# Binding a Lacticaseibacillus IpaB EvcA family protein

This site poses a problem of mixed chemistry. The target, an IpaB EvcA family protein from Lacticaseibacillus (possibly one domain of it), presents hydrophobic helical surfaces among charged side chains and exposed strands. A 73-residue minibinder has to cover the oily patches while satisfying the polar groups around them.

Target sequence: MNEQTQLLLDDVKKHYTMPVDVVIDGPTSGVLTHTQSAQKLLANGHLELKVSDTTNVDYTLSHELLHMKLVTTGFPPLQYRLATGDPDVDQQFFAVGTSLYDSVMHVQIRAEQAKMGILTAEMMKQLGAGVTASLPEDPRPDQLVYCVMTLLDALVMFEGGSKGQLNYWKVNYPDALPLAQDLYATLMSKSVATPFDFRRMVVRIWRQFDQILQKHGFQETANGEFATLPPILSERQLRLTLSQTYEILHSEMTDRATKKRAYVAMGKGDQQNAFVLPLADLSSEGFQQLYQTPLKTVLLQYQVDYAIRD

Starting binder: MRRRSGDDGDDDSLLERKKRLARDGGWLKSFFKMMLKRNAHLFENNEVWISSSFSPLFEDNDEFLEIAKRWLS

Backbone model:
Amino acid sequence: MNEQTQLLLDDVKKHYTMPVDVVIDGPTSGVLTHTQSAQKLLANGHLELKVSDTTNVDYTLSHELLHMKLVTTGFPPLQYRLATGDPDVDQQFFAVGTSLYDSVMHVQIRAEQAKMGILTAEMMKQLGAGVTASLPEDPRPDQLVYCVMTLLDALVMFEGGSKGQLNYWKVNYPDALPLAQDLYATLMSKSVATPFDFRRMVVRIWRQFDQILQKHGFQETANGEFATLPPILSERQLRLTLSQTYEILHSEMTDRATKKRAYVAMGKGDQQNAFVLPLADLSSEGFQQLYQTPLKTVLLQYQVDYAIRD
Amino acid sequence: MRRRSGDDGDDDSLLERKKRLARDGGWLKSFFKMMLKRNAHLFENNEVWISSSFSPLFEDNDEFLEIAKRWLS
Repeated sequence: MNEQTQLLLDDVKKHYTMPVDVVIDGPTSGVLTHTQSAQKLLANGHLELKVSDTTNVDYTLSHELLHMKLVTTGFPPLQYRLATGDPDVDQQFFAVGTSLYDSVMHVQIRAEQAKMGILTAEMMKQLGAGVTASLPEDPRPDQLVYCVMTLLDALVMFEGGSKGQLNYWKVNYPDALPLAQDLYATLMSKSVATPFDFRRMVVRIWRQFDQILQKHGFQETANGEFATLPPILSERQLRLTLSQTYEILHSEMTDRATKKRAYVAMGKGDQQNAFVLPLADLSSEGFQQLYQTPLKTVLLQYQVDYAIRD
Repeated sequence: MRRRSGDDGDDDSLLERKKRLARDGGWLKSFFKMMLKRNAHLFENNEVWISSSFSPLFEDNDEFLEIAKRWLS
């Protein structure tokens, strides 16, 4: 483990109240993917970070550490506060929304890894091999979205792809590549370097993905309602009333905390689920009073996660 | 407060559309199966690990493991 990775580990540990242990245990495959690191909270209270392939420990560990750093320093964590009543359905939709969120965060993670000097030519070859290994060799029509998501992440990591990569993907994934490139173009159209810019881009990418689905005759995932992204708010917005900033949606889906139908705060500006409130016992008068309450007071009353926009 | 039009028992409600997509949408099933296969090492030995690229979202690890076993069999 090089000095830059050790400094990052030491920095990340400062944001955790429990011991953080690194375990490096696995083969040296010569191939890199983003599935080779993980976290677990152990029974003894320690948080364990596992590197499960030793091809490039500095790349694999720094990738996971940067995910942790960004969230613990203000990037909004992806939350799933709603349930459809069928956990199998829930997990399938969580996987889709998470994959897109993850690729947006990889734009910032890659930028940080470049500053650390980790992105060597050999490492990038091994990551390219990982992309190829993750893609089906003879993709079926039902694998289109999987290929789109895998190629989107590859376009992020390879900054649009080399000539050789693009030629290979044009031949082997002719339906998926243009769709991934459309998402990539949107993703690169604005900075994601701040928590606010990152959150806005996740919302935009989720919306674009639903538009792609609808153009192909499929139903939307509706992550604007289903997924929760804690809001990044200005001091001015915090002084506005709840009604000036959000519309409360009485969802058909269940609030995972209360087990009752969810009350979802949809942003008036972006139509995104920003937080979920436990309002089942509130009278009509109480609801009207809540709507007229300053936003900051509402967020504090219900202990809603939020951050101040710089 | 806004209520969705499907709240009145409309069979084209958002909840019913999501359930239908999960049941009938081949791309969603295929996507989820491929993601589970890529991350299968995270669920070995009745343990559940959380990855930045894939995370079980259940309160109960045993429930997630039963779902994963069903899909990976």

All structures and binding changes here are computed, not measured in the lab. Every mutation is in the binder, and each candidate is built from and compared with the reference, the best design so far.

## The N-terminus and the helical face

Q: Is predicted binding worse or better with M1P?

A: Better, and this candidate becomes the reference. At the binder's tip, Met1 touches target His250, Tyr263 and Phe287; proline keeps the latter two and trades His250 for Ile248. Its ring may steady the terminus against this largely hydrophobic patch.

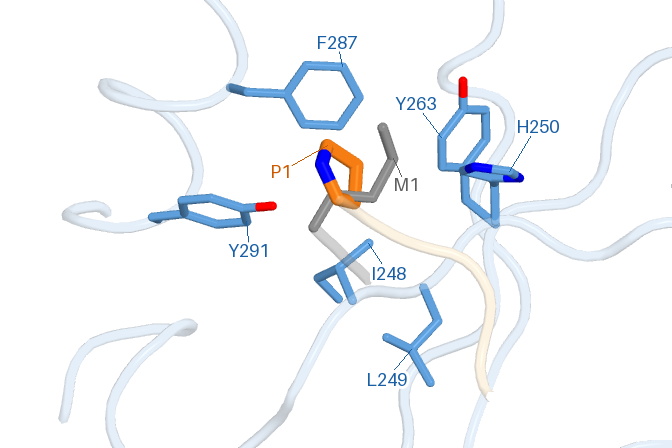
M1P near target Ile248, His250, Tyr263 and Phe287, with the old side chain gray, the new one orange and target residues blue. Here and below, any dashes link polar atoms that lie close in one sampled model; the discussion ignores those that don't recur across predictions.

Q: Is the F31Y/P56I candidate predicted to bind worse than the reference?

A: No, they are comparable, so the reference stays. In the binder's second helix, Tyr31 fills phenylalanine's place among target Ala95, Val96, Val145, Tyr146 and Met149, adding a hydrogen bond to Ser99. That bond may only repay the cost of burying a hydroxyl. Loop position 56 hardly reaches the target with either residue.

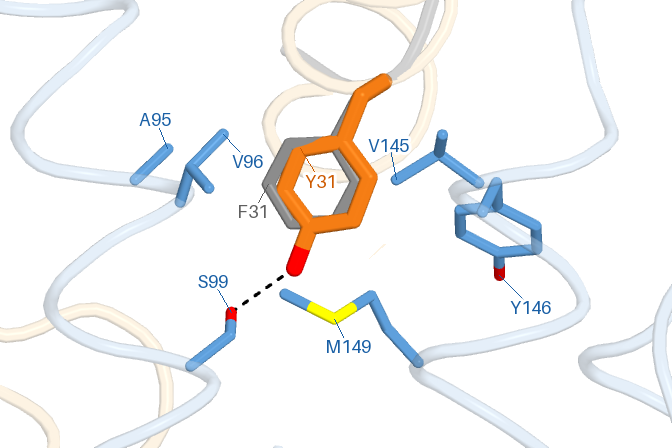
F31Y among target Ala95, Val96, Ser99, Val145, Tyr146 and Met149.

Q: Would dropping S13T from the panel mean missing a better predicted binder?

A: No, it is expected to bind about the same and is set aside. Just before the binder's first helix, Ser13 hydrogen-bonds to target Glu252, whereas threonine simply rests against it. That particular bond appears dispensable.

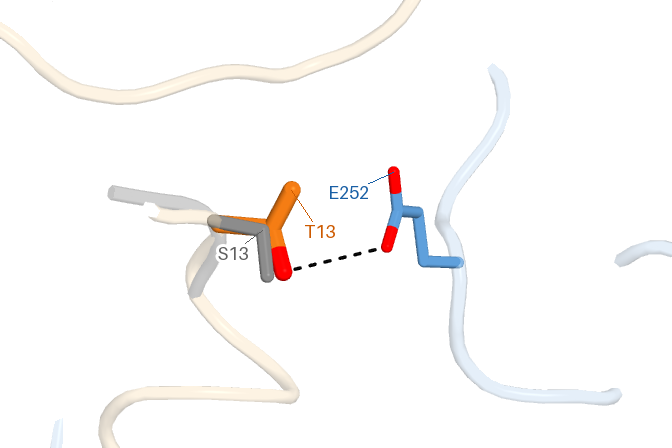
S13T beside target Glu252.

Q: Does modelled binding fall or rise with F31M, F32Y, M34L and F58Y?

A: It falls sharply, and the reference stands. Met31 loses phenylalanine's contacts with target Ala95 and Val145. Tyr32 adds a hydrogen bond to target Gln91, Leu34 reaches Gln143 as well as Tyr146, and loop residue 58 moves from Pro87 to Gln91. The pose shifts, separating binder Trp27 from target Phe209 and binder Arg38 from target Tyr146. The second helix may be seated less well, but no single mutation can be blamed.

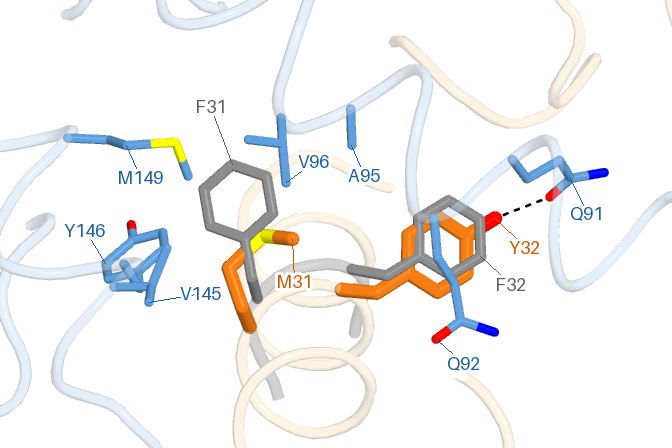
F31M and F32Y near target Gln91, Gln92, Ala95, Val96, Val145 and Tyr146.

Q: Is the K18I/I67H candidate a weaker predicted binder than the reference?

A: No, the two are similar, and neither mutation is kept. In the first helix, Ile18 retains lysine's contacts with target Phe93, Phe226 and Met253 but cannot hydrogen-bond to the Thr221 backbone. Lysine's carbon chain may matter more here than its charge. In the third helix, His67 gives up target Pro87 and gains a hydrogen bond to Asp88.

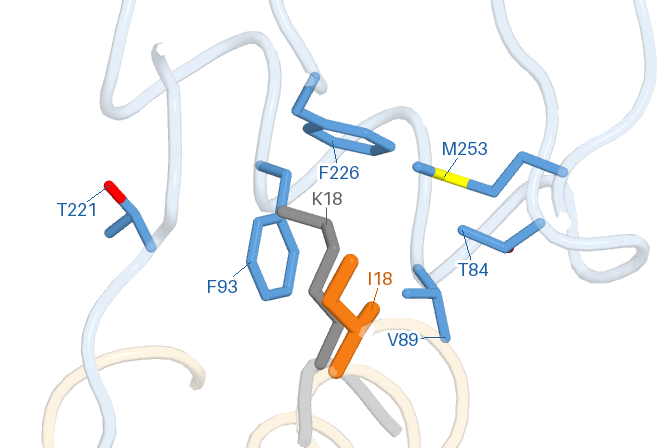
K18I near target Phe93, Thr221, Phe226 and Met253.

## The long loop and its flanking helices

Q: Would leaving out S53D/L57I mean overlooking a better predicted binder?

A: Yes, predicted binding improves, and both mutations enter the reference. In the binder's long loop, Ser53 only grazes the target, while aspartate touches target His34 and hydrogen-bonds to His63 and His106. Histidines can be good partners for a carboxylate, which may outweigh repulsion from nearby target Glu64 and Asp102. Ile57 keeps leucine's contacts with target Tyr80 and Phe94 but loses Asp90, Gln91 and Arg256. The contacts point toward Asp53, although neither mutation is tested alone.

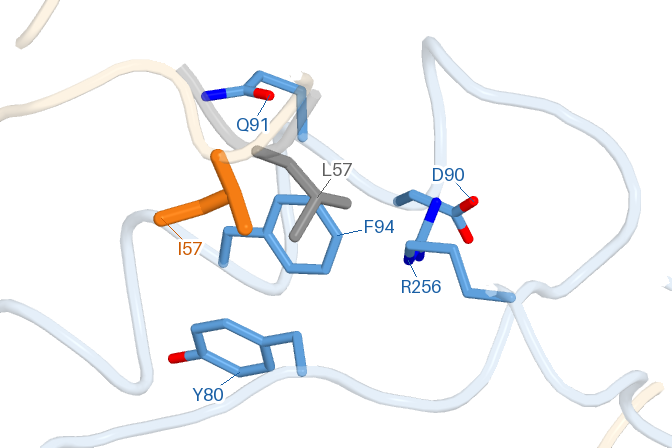
L57I near target Tyr80, Asp90, Gln91, Phe94 and Arg256.

Q: Is predicted binding worse or better with G26R, R38I, I57Y and R70G?

A: Far worse, and the candidate is discarded. No reliable binding arrangement emerges, so only the old contacts offer clues. Binder Arg38 hydrogen-bonds to target Tyr146, and binder Arg70 forms a salt bridge with target Asp88; isoleucine and glycine cannot supply those side-chain bonds. Larger residues might also crowd target Asp142 at position 26, or Tyr80 and Phe94 at position 57.

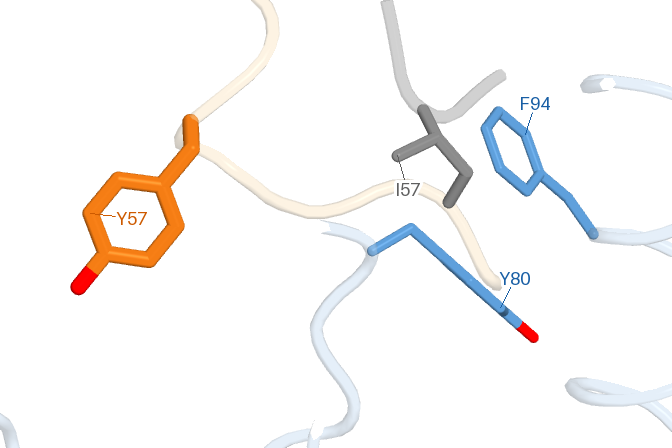
I57Y laid onto the reference's pose, beside target Tyr80 and Phe94.

Q: Is the candidate with K29R, F32W, R38H and R70V expected to bind worse than the reference?

A: Yes, so the reference is unchanged. Position 29 remains marginal, and Trp32 adds target Ala95 to phenylalanine's contacts with Gln91 and Gln92. His38 keeps a hydrogen bond to target Tyr146 and gains one to the Ser134 backbone. Val70, however, loses the salt bridge to target Asp88, and binder Trp27 leaves target Phe209. These losses may outweigh the gains.

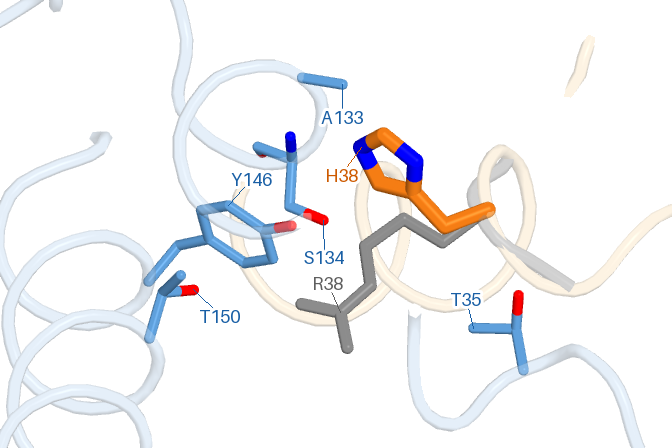
R38H near target Ser134, Tyr146 and Thr150.

Q: Would dropping R38Y/F64Y cost the panel a better predicted binder?

A: No, modelled binding declines steeply, and both are left behind. Tyr38 lies against target Ser134 and Tyr146 but lacks arginine's hydrogen bond to the latter. In the third helix, Phe64 touches target Gln91, whereas tyrosine finds no lasting partner. Either loss could contribute.

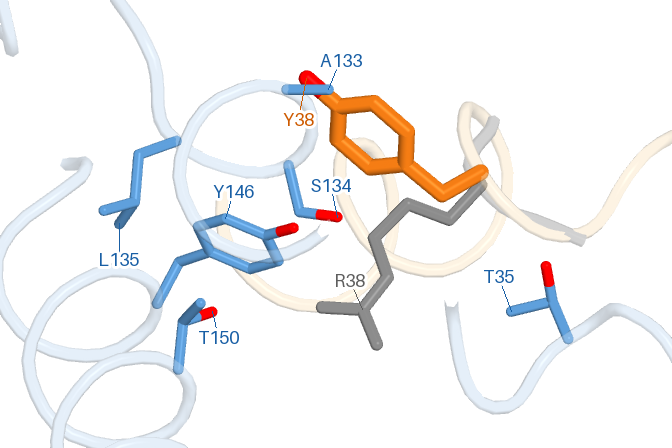
R38Y near target Ser134, Leu135 and Tyr146.

## The binder's ends and helical contacts

Q: Does predicted binding weaken or strengthen with P1F, N39H, P56N and I67W?

A: It weakens, so none carries forward. Phe1 adds target His250 to proline's contacts, His39 touches target Thr35 as asparagine does, and position 56 stays peripheral. Trp67 exchanges target Pro87 for Gln91 and a hydrogen bond to Asp88. Binder Arg3 and Arg4 lose contact with target His250 and Glu225, respectively, suggesting a disturbed N-terminus, but the cause is unresolved.

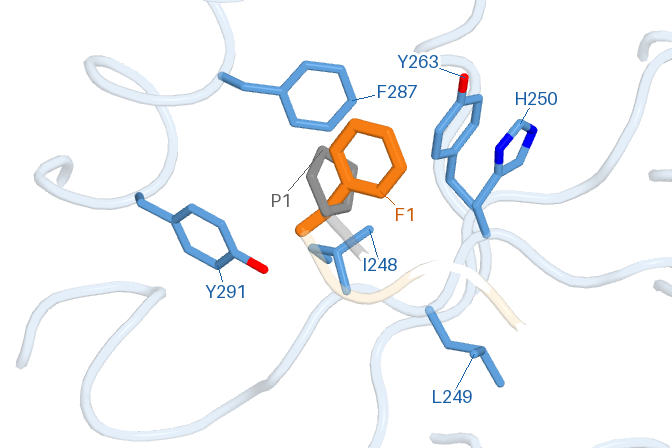
P1F near target Ile248, His250, Tyr263 and Phe287.

Q: Is L15N/M34Q worse than the reference in predicted binding?

A: Yes, and it is rejected. In the first helix, Asn15 keeps leucine's contact with target Thr84 and swaps Glu252 for Met253. Gln34, like methionine, touches target Tyr146, but neighbouring binder Met35 no longer does. Both mutations replace a nonpolar side chain with an amide that makes no hydrogen bond to the target, so shedding water may go unrewarded.

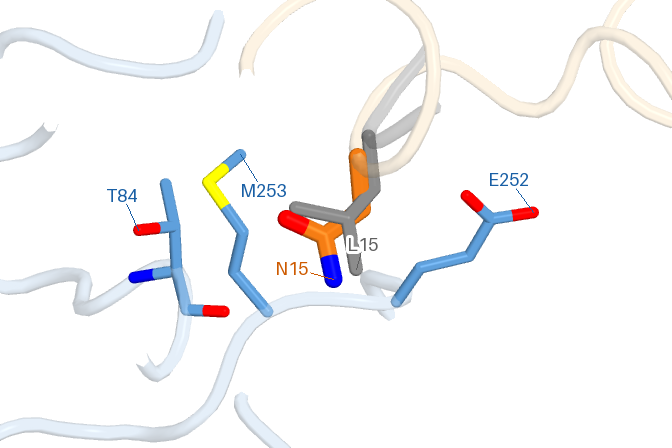
L15N near target Thr84, Glu252 and Met253.

Q: Would omitting M35L mean missing a better predicted binder?

A: No, predicted binding is about level, and methionine stays. In the second helix, Met35 leans on target Tyr146, while leucine only brushes Ala95, Ser99 and Tyr146. Close contact here may be optional, or new salt bridges elsewhere may compensate.

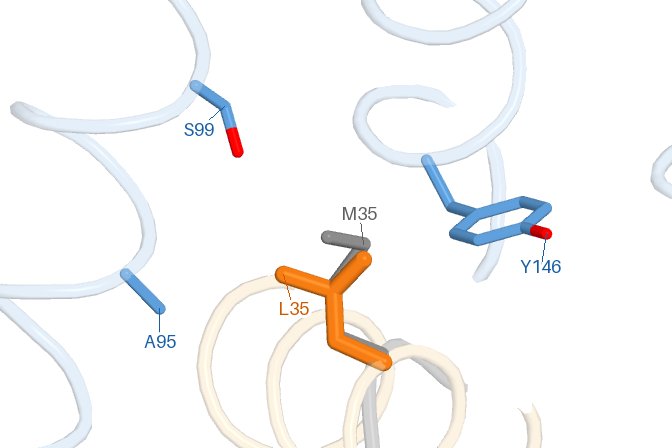
M35L near target Ala95, Ser99 and Tyr146.

Q: Is modelled binding worse or better with F31L?

A: Neither, so phenylalanine remains. Leucine loses target Ala95 but keeps Val96, Val145, Tyr146 and Met149. The pocket apparently needs no aromatic ring, which suggests that the earlier decline with F31M involves methionine's particular fit or the accompanying mutations.

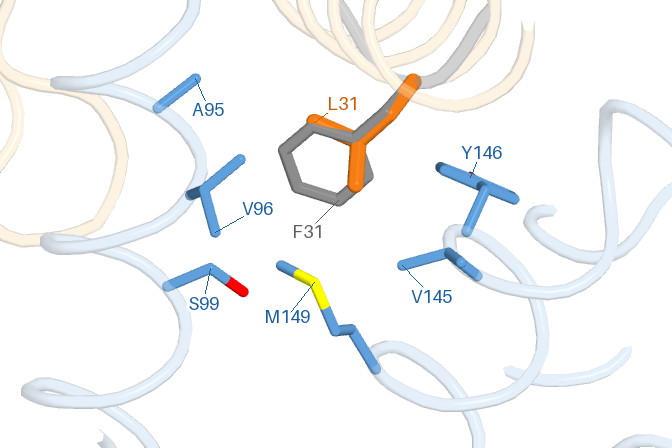
F31L among target Ala95, Val96, Val145, Tyr146 and Met149.

Q: Is the candidate with R4L, L15A, K18L and L21V predicted to bind worse than the reference?

A: No, better, and it becomes the reference. Leu4 gives up arginine's salt bridge to target Glu225, keeps the backbone pairing with His250 and adds Ser251 and Val264. Binder Ser5 now hydrogen-bonds to target Glu225. Ala15 retains target Thr84, reaches Met253 and forms a backbone hydrogen bond to Glu252. Leu18 keeps target Phe93 and Phe226, trading Met253 and the Thr221 bond for Thr84. Val21 preserves contact with target Phe93 and Gln219. A closer nonpolar fit may explain the gain, but the credit belongs to the group.

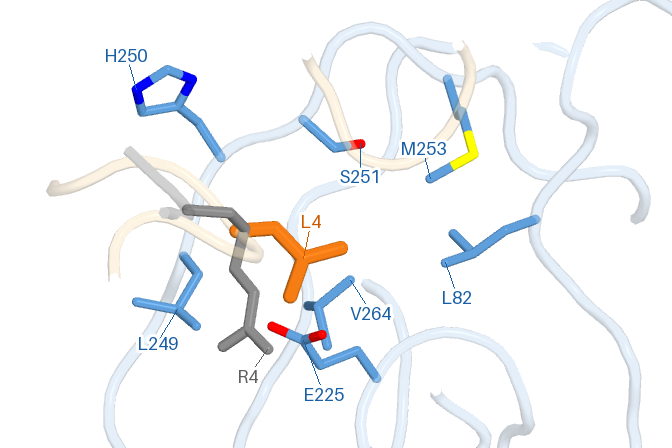
R4L near target Glu225, Leu249, His250, Ser251 and Val264.

## The whole interface

The best design overall carries M1P, R4L, L15A, K18L, L21V, S53D and L57I. It is predicted to bind far better than the start, with a confidently modelled interface.

Final binder: PRRLSGDDGDDDSLAERLKRVARDGGWLKSFFKMMLKRNAHLFENNEVWISSDFSPIFEDNDEFLEIAKRWLS

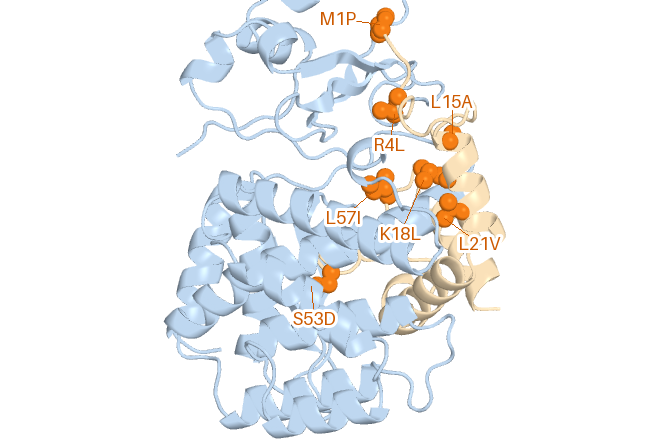
The final complex, with the target pale blue, the binder pale orange and side chains that differ from the start as orange spheres.

The predictions favor a hydrophobic core on the binder's second helix. Trp27, never varied, sits among target Val96, Val145, Phe209, Leu213 and Phe218, and position 31 accepts phenylalanine, tyrosine or leucine. At the N-terminus, they favor Pro1 and backbone pairing with target His250. As a group, Leu4 and compact aliphatic residues at binder positions 15, 18 and 21 suit the surface running from target Val264 to Phe93.

In the long loop, the favored pair is Asp53 facing target histidines and Ile57 against target Tyr80 and Phe94. Binder Arg38 and Arg70 supply polar links to target Tyr146 and Asp88. The predictions discourage replacing those arginines, Phe32 or Met34, or placing an amide at position 15, although each of these warnings comes from combined mutations.